The target was a thioredoxin family protein from Aquirufa.

Target sequence: MKYLLIALLAISLTTTAQDEPAGVRFFEGTFRQAMAKAKKENKGIMFDAYTTWCGPCKVLKSKVFPNPELGAYINEHFVSIGVDMEAGEGPALANMYPLEGYPTVFFLDASGKVKKKVLGLPQGGAKELLAIAKSIK

Starting antibody Fv, with heavy chain (HC) and light chain (LC) each numbered sequentially: VH: EVQLVESGGGLVQPGGSLRLSCAASGFTFSKYLMTWVRQAPGKGLEWVSVIGRLGITYYADSVKGRFTISRHNSKNTLFLQMNSLRAEDTAVYYCARLLDRPSMDVWGQGTTVTVSS VL: DIQMTQSPSSLSASVGDRVTITCRASQSIGNDLNWYQQKPGKAPKLLIFADGNLQTGAPSRFSGSGSGTDFTLTISSLQPEDFATYYCQQSKQAPSLTFGQGTKLEIK

In silico complex, binder last:
Amino acid sequence: MKYLLIALLAISLTTTAQDEPAGVRFFEGTFRQAMAKAKKENKGIMFDAYTTWCGPCKVLKSKVFPNPELGAYINEHFVSIGVDMEAGEGPALANMYPLEGYPTVFFLDASGKVKKKVLGLPQGGAKELLAIAKSIK
Amino acid sequence: EVQLVESGGGLVQPGGSLRLSCAASGFTFSKYLMTWVRQAPGKGLEWVSVIGRLGITYYADSVKGRFTISRHNSKNTLFLQMNSLRAEDTAVYYCARLLDRPSMDVWGQGTTVTVSS
Amino acid sequence: DIQMTQSPSSLSASVGDRVTITCRASQSIGNDLNWYQQKPGKAPKLLIFADGNLQTGAPSRFSGSGSGTDFTLTISSLQPEDFATYYCQQSKQAPSLTFGQGTKLEIK
């Protein structure tokens, strides 16, 4: 009965795979809450610093972050948060994480220290961003 | 009531420098992106530069490294510092307010820059 | 960079005519296209934004249409005050904001 329940649970998990990985999943909440989640789960943070008028920011969201291979790796190793740097808490974060342009993807440790900074739209797309993420220790 | 007024245009020799100003009134200047657009005599409009709310700057390739856009929010003033001027920089220079959609919804009347020997 | 090509470069038309001006983008820009009107000796004015949205205060005889790469500005019944040069401008790659070369509209 116990191994049958495990088998049924495994089958249930595999049948819920109708929700294919949709790429990078973004945390809904504040930056502080994302940091707390990253600490609790022993993950880094992928911080997408964008703004609403930025064309390349929209390309990153529509063509890069939806990539399933990138999403699988990022979701396992990072808490991802997108912040409009020109609204809400964005201006305060821009003082802590100075921008040279949009978009900028920051890879942080759970304490918020910068491990890698990716300025602009990666020319190699999701594969390039995945390689960068994998290079972070 | 929203108004933009450019100044600082004039005659300058090639290789010279000139600083344009754009005085803004009737709106909260610090909340808007600002841009410069130029028009050579008898020619079309050419985008030159944008400055964001946080001071992040962008330039057309034709002016990159020679022109610097800046803003002074407490004075409601936009600037364009133009260095290493060339004959092809001869134009009327307009400042404009840039909405987030984006579109240039308010324009100044322009200031004329002539680069000639 | 996205290049914008307008046609015709100039045209003559009579008061009351239906006028169309076209704009072509070198790659898809969705609906991220604005139209500006510039009268001789004056600054440009925003006429249409985001393809088909008429700017507040612009006459209803102006309309924009199209999507992707091909866009049209239409004046349903030309008036004497519509004598101007018209520019399209892409905003897809903002902050890079390229204009078409312009279409000069003259009255016969």
């Amino acid at each position: 009965m116990k191994y049958l329940l495990i088998a049924l649970l495994a089958i249930s998990l595999t049948t819920t795979a109708q929700d294919e990985p949709a790429g990078v999943r973004f945390f809904e909440g504040t930056f502080r809450q994302a940091m707390a989640k990253a600490k609790k789960e022993n993950k880094g943070i992928m911080f997408d610093a964008y703004t609403t008028w930025c064309g390349p920011c929209k390309v990153l969201k529509s063509k890069v972050f939806p990539n399933p291979e990138l999403g699988a790796y990022i979701n396992e190793h990072f808490v991802s948060i997108g912040v409009d740097m020109e609204a809400g808490e964005g201006p305060a974060l821009a003082n802590m994480y100075p921008l040279e342009g949009y978009p900028t993807v920051f890879f942080l440790d759970a304490s918020g220290k910068v491990k890698k900074k990716v300025l602009g739209l990666p020319q190699g797309g999701a594969k390039e961003l995945l390689a960068i993420a994998k290079s972070i220790k | 009531e929203v108004q933009l007024v450019e100044s600082g245009g004039g005659l300058v020799q090639p290789g010279g420098s000139l600083r344009l100003s754009c005085a803004a009134s009737g709106f909260t200047f610090s909340k808007y992106l600002m841009t410069w657009v130029r028009q050579a005599p008898g020619k079309g409009l050419e985008w030159v530069s944008v400055i964001g709310r946080l001071g992040i700057t962008y330039y057309a390739d034709s002016v990159k490294g020679r022109f610097t856009i800046s803003r002074h929010n407490s004075k409601n003033t936009l600037f364009l510092q133009m260095n290493s001027l060339r004959a092809e920089d001869t134009a009327v220079y307009y400042c404009a307010r840039l909405l987030d959609r984006p579109s240039m919804d308010v324009w100044g009347q322009g200031t004329t820059v002539t680069v000639s020997s | 960079d996205i290049q914008m090509t307008q046609s015709p470069s100039s045209l003559s038309a009579s008061v009351g005519d239906r006028v169309t001006i076209t704009c072509r983008a070198s790659q898809s820009i969705g609906n991220d296209l604005n139209w500006y009107q510039q009268k001789p000796g004056k600054a440009p004015k925003l006429l249409i934004f985001a393809d088909g949205n008429l700017q507040t205060g612009a006459p209803s005889r102006f309309s924009g249409s199209g999507s992707g790469t091909d866009f049209t500005l239409t004046i349903s019944s030309l008036q004497p005050e519509d004598f101007a040069t018209y520019y399209c401008q892409q905003s897809k790659q903002a902050p890079s904001l390229t204009f078409g070369q312009g279409t000069k509209l003259e009255i016969k």

All structures and binding outcomes described here were predicted by computer, and none was measured.

## Mutant 1: HC position 56

Replacement of I by D at HC position 56 was predicted to be highly detrimental to binding relative to the starting antibody, which served as the working design. In the second HC loop (CDR-H2), the isoleucine had rested against target L99, G101 and Y102. With aspartate, the antibody could not be placed reliably on the target. A short, charged side chain was probably a poor match for this largely nonpolar patch, where it would have to shed water with little in return. The replacement was dropped.

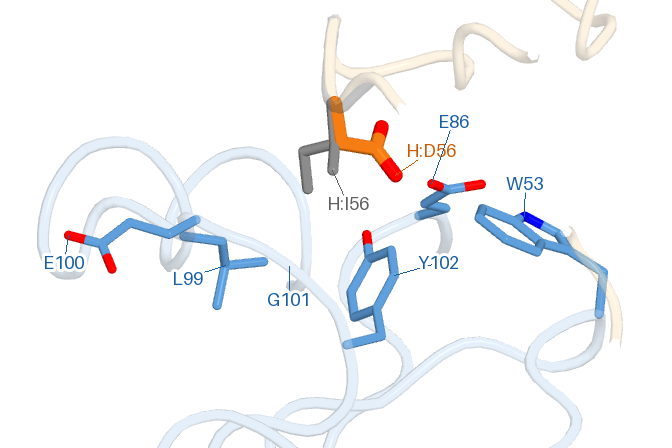
I (gray) to D (orange) at HC position 56, overlaid on the earlier pose, with target residues including L99, G101 and Y102 in blue. The close-ups each come from a single predicted structure, whose polar contacts are dashed; some don't hold up in repeat predictions, and the text doesn't count them.

## Mutant 2: HC positions 33 and 58

In essence, L to F at HC position 33 together with Y to D at HC position 58 pushed predicted binding sharply downward. Both original residues had lain against target W53, and HC Y58 had also formed a hydrogen bond to the backbone of target Y102. The mutant gave no dependable complex and was set aside. Aspartate lacked the ring and reach of tyrosine, while phenylalanine may have crowded the tryptophan, but the two effects could not be separated.

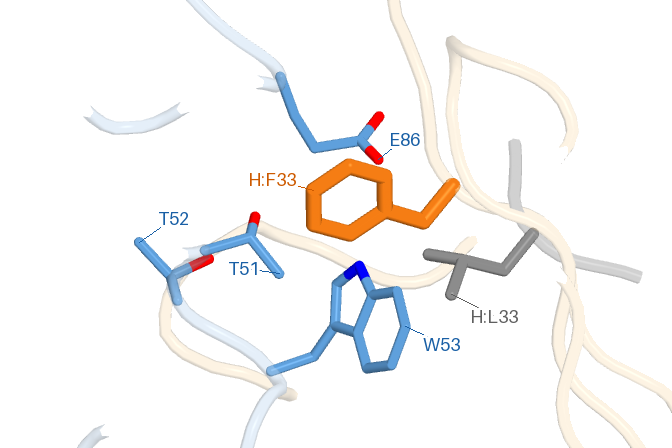
L to F at HC position 33, with target T51, T52, W53 and E86.

## Mutant 3: HC position 100 and LC position 94

The mutant carrying D to E at HC position 100 and A to R at LC position 94 was expected to bind far worse than the working design. HC D100, in CDR-H3, had contacted target W53, and LC A94, in CDR-L3, had shared a backbone hydrogen bond with target G55. No trustworthy arrangement emerged for the mutant. Either longer side chain might have disturbed the close approach of its loop, and neither was kept.

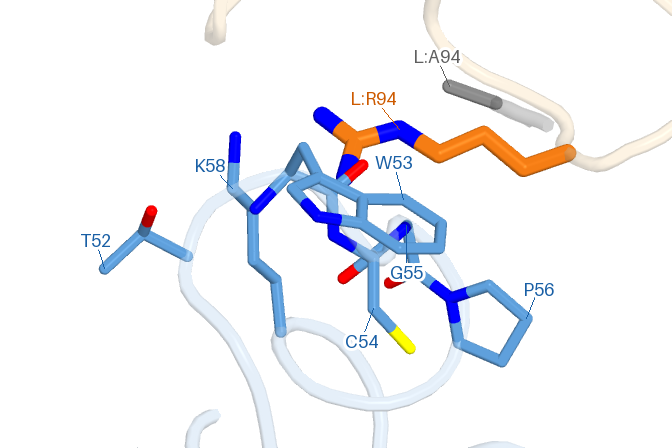
A to R at LC position 94, overlaid on the earlier pose, with target residues including W53, G55, P56 and K58.

## Mutant 4: HC position 53

For R to E at HC position 53, the finding was that modelled binding deteriorated severely. The arginine had formed a salt bridge with target E86. The new contacts could not be established with confidence, but glutamate presumably turned an attraction between opposite charges into a repulsion between two carboxylates. The working design kept its arginine.

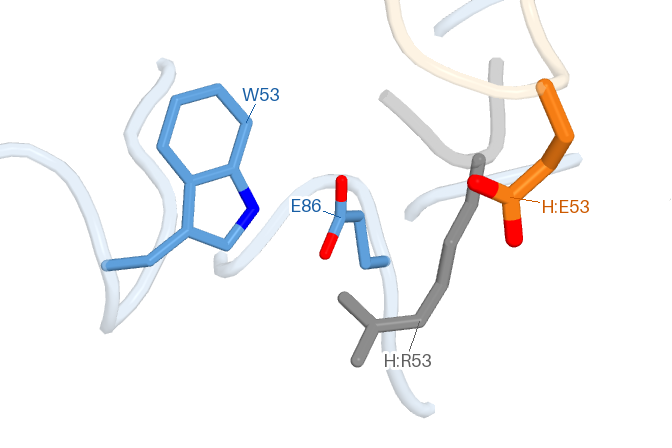
R to E at HC position 53, with target W53 and E86.

## Mutant 5: HC position 33 and LC position 92

When L to F at HC position 33 with K to R at LC position 92 was set against the working design, its computed binding was far inferior. The leucine had sat against target W53, whereas the lysine had only grazed target G55. The mutant had no well-defined binding mode and was discarded. A second large loss involving HC F33 cast suspicion on the bulkier ring, although that replacement was never examined alone.

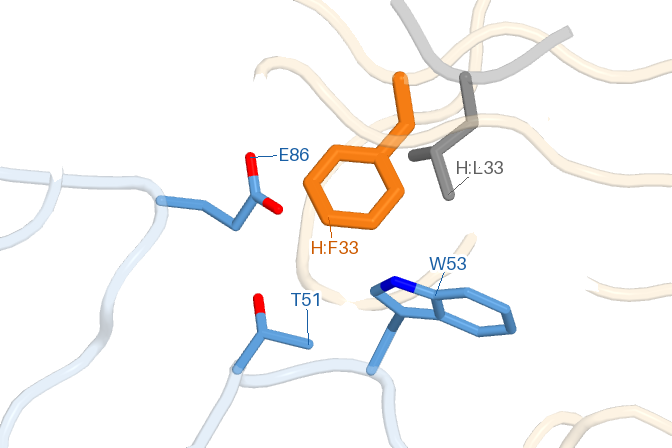
L to F at HC position 33, with target T51, W53 and E86.

## Mutant 6: HC position 53

Relative to the working design, R to Q at HC position 53 was predicted to be very harmful to binding. Glutamine could donate hydrogen bonds but had no charge to sustain the salt bridge with target E86, and the antibody's placement again became uncertain. Since neutral and acidic replacements both fared badly, repulsion alone was an insufficient explanation. The charge or reach of arginine probably mattered in itself, and it stayed.

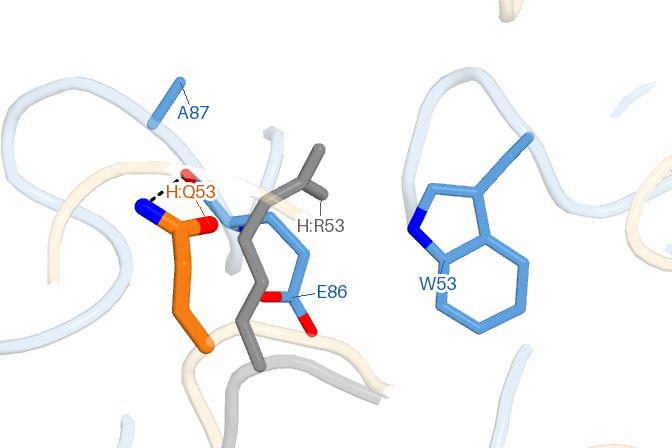
R to Q at HC position 53, with target W53, E86 and A87.

## Mutant 7: LC positions 94 and 95

Taken together, A to T at LC position 94 and P to F at LC position 95 drove expected binding steeply down. The alanine backbone had been hydrogen-bonded to target G55, and the proline had nestled against target W53. No reliable contacts could be assigned afterward. A branched threonine or the loss of proline's rigid ring could have reshaped the loop that presented both contacts. The pair was not carried forward.

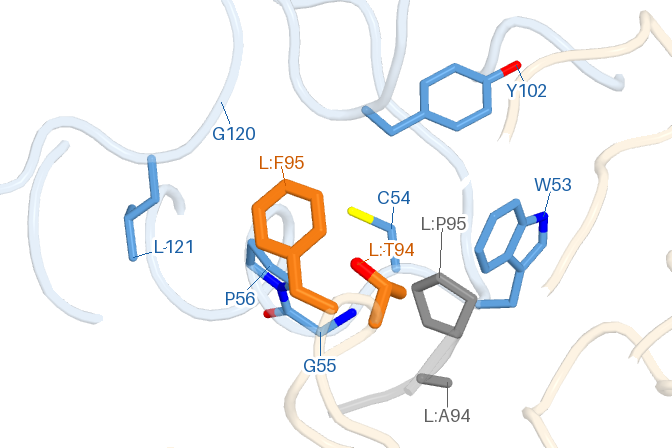
A to T at LC position 94 and P to F at LC position 95, with target residues including W53, G55, P56 and Y102.

## Mutant 8: HC positions 53 and 56

The mutant combining R to Q at HC position 53 with I to T at HC position 56 was computed to bind much worse. It gave up the arginine paired with target E86 and put a smaller, more polar residue where isoleucine had covered target L99, G101 and Y102. No convincing complex formed in the model, and both replacements were dropped. Because the glutamine alone had already caused a large loss, little could be inferred about threonine.

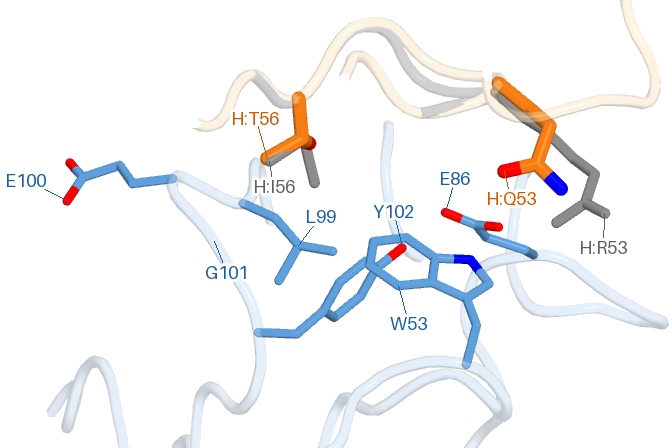
R to Q at HC position 53 and I to T at HC position 56, overlaid on the earlier pose, with target residues including E86, L99, G101 and Y102.

## Mutant 9: HC position 52

The result for G to A at HC position 52 was that predicted binding improved. Glycine had made no persistent contact with the target, whereas alanine fitted against target W53. The added methyl group probably filled a small space beside the indole ring, and it may also have reduced the flexibility of CDR-H2. This mutant became the working design.

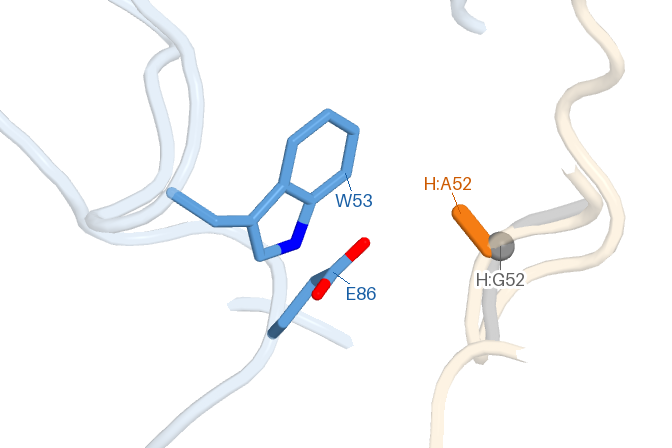
G to A at HC position 52, with target W53 and E86.

## Mutant 10: HC position 103 and LC position 96

Compared with the new working design, S to A at HC position 103 with S to R at LC position 96 was superior in modelled binding. Neither position engaged the target consistently before or after replacement, so direct contacts did not explain the gain. An indirect effect on the shapes of CDR-H3 and CDR-L3 was possible, but neither replacement could be credited individually. Both joined HC A52 in the working design.

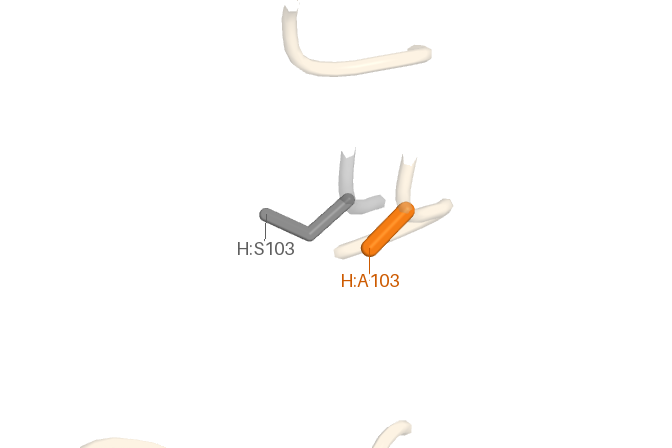
S to A at HC position 103, with no target residue near enough to be drawn.

## Mutant 11: LC position 94

Replacement of A by G at LC position 94 was expected to be strongly unfavorable for binding relative to the working design. The backbone hydrogen bond to target G55 survived, leaving the loss unexplained by contacts. Glycine may have loosened the loop and raised the cost of holding it in the bound shape. Alanine was retained.

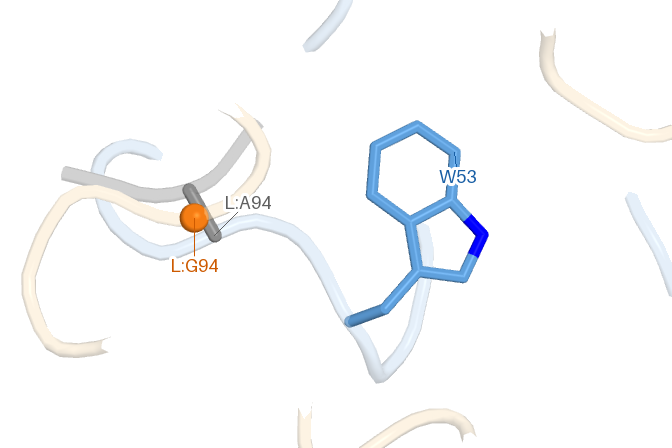
A to G at LC position 94, with target W53.

## Mutant 12: HC position 52 and LC position 92

Overall, A to P at HC position 52 with K to R at LC position 92 sent computed binding far lower. Proline still met target W53, as alanine had. At LC position 92, a glancing contact with target G55 gave way to packing against target V59, and HC D100 gained a hydrogen bond to target T52. These added contacts did not account for the decline, which might have reflected backbone strain from proline or a shift in the overall fit. The working design was unchanged.

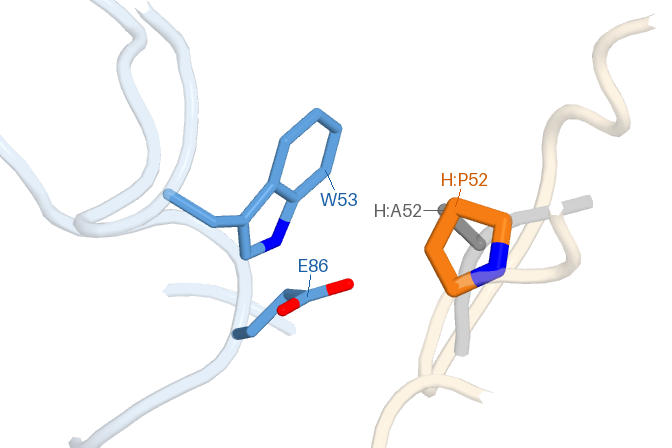
A to P at HC position 52, with target W53 and E86.

## Mutant 13: LC position 92

With K to R at LC position 92 alone, the antibody was predicted to bind worse. Lysine had brushed target G55, and arginine skimmed target G55, P56 and V59 without settling against them. Its broader charged group perhaps gained little from these uncharged residues, and lysine was kept. The loss was smaller than in the preceding mutant, suggesting that HC P52 had imposed a further penalty there.

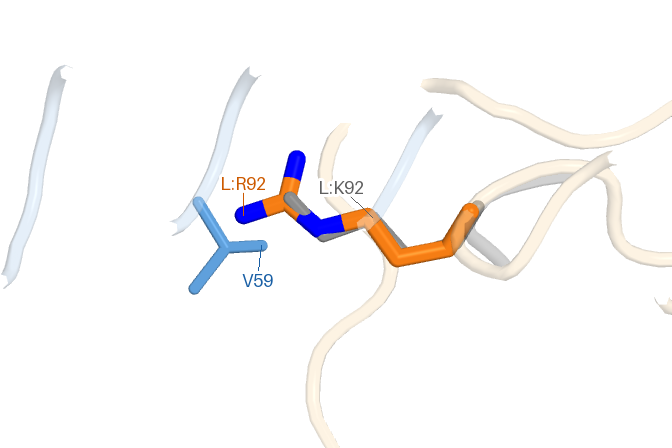
K to R at LC position 92, with target V59.

## Mutant 14: HC positions 54 and 57

For L to Y at HC position 54 with T to D at HC position 57, the conclusion was that predicted binding deteriorated greatly. In the working design, the leucine lay against target E86 and P91, and the threonine made marginal contact with target E100. The mutant's orientation on the target was unresolved. Tyrosine may have been too large, or aspartate may have been repelled by target E100. Neither replacement was adopted.

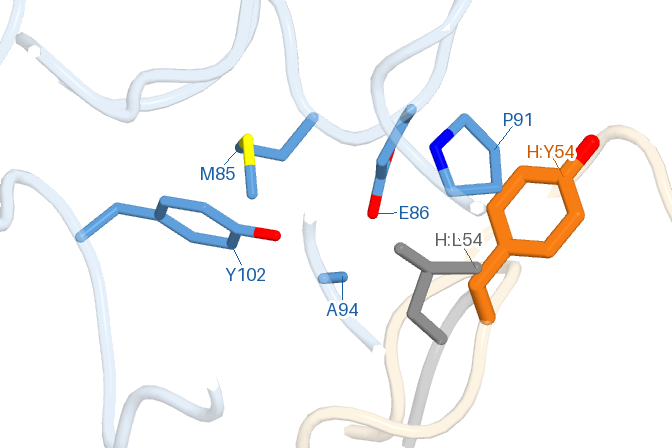
L to Y at HC position 54, with target M85, E86, P91, A94 and Y102.

## The resulting design and the target's preferences

The best design overall was mutant 10, which carried G to A at HC position 52, S to A at HC position 103 and S to R at LC position 96. Its predicted binding was far better than that of the starting antibody, although its interface was modelled with only moderate confidence.

Final sequence: VH: EVQLVESGGGLVQPGGSLRLSCAASGFTFSKYLMTWVRQAPGKGLEWVSVIARLGITYYADSVKGRFTISRHNSKNTLFLQMNSLRAEDTAVYYCARLLDRPAMDVWGQGTTVTVSS VL: DIQMTQSPSSLSASVGDRVTITCRASQSIGNDLNWYQQKPGKAPKLLIFADGNLQTGAPSRFSGSGSGTDFTLTISSLQPEDFATYYCQQSKQAPRLTFGQGTKLEIK

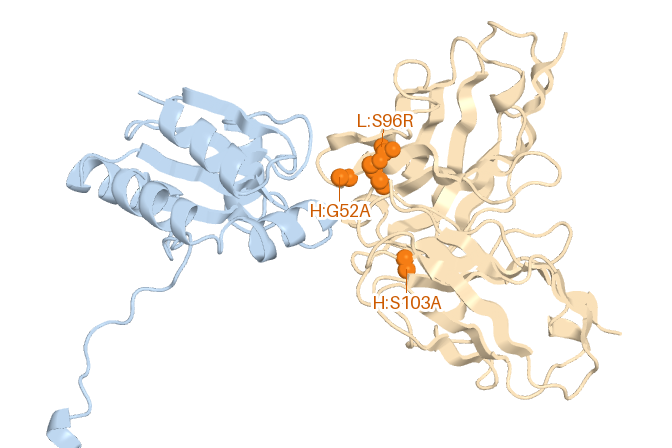
The whole final complex, with the target in pale blue, the antibody in pale orange and the side chains that differed from the start as orange spheres.

The predictions favored a binder that surrounded target W53, here with HC L33, A52, Y58 and D100 and LC P95. Around that center, they favored arginine at HC position 53 to pair with target E86, and a hydrophobic side chain at HC position 56 to cover target L99 through Y102. HC L54 added packing, while HC Y58 and LC A94 supplied hydrogen bonds to the target backbone. Alanine was preferred to glycine at both HC position 52 and LC position 94, and lysine to arginine at LC position 92. HC A103 and LC R96 were favored as a pair despite lacking lasting target contacts.

The predictions argued most clearly against removing the positive charge facing target E86, placing an acid at HC position 56, or trimming LC A94 to glycine. Larger residues around target W53 or at HC position 54, acids at HC positions 57 and 58, and proline at HC position 52 also appeared unfavorable, though that evidence came only from paired replacements.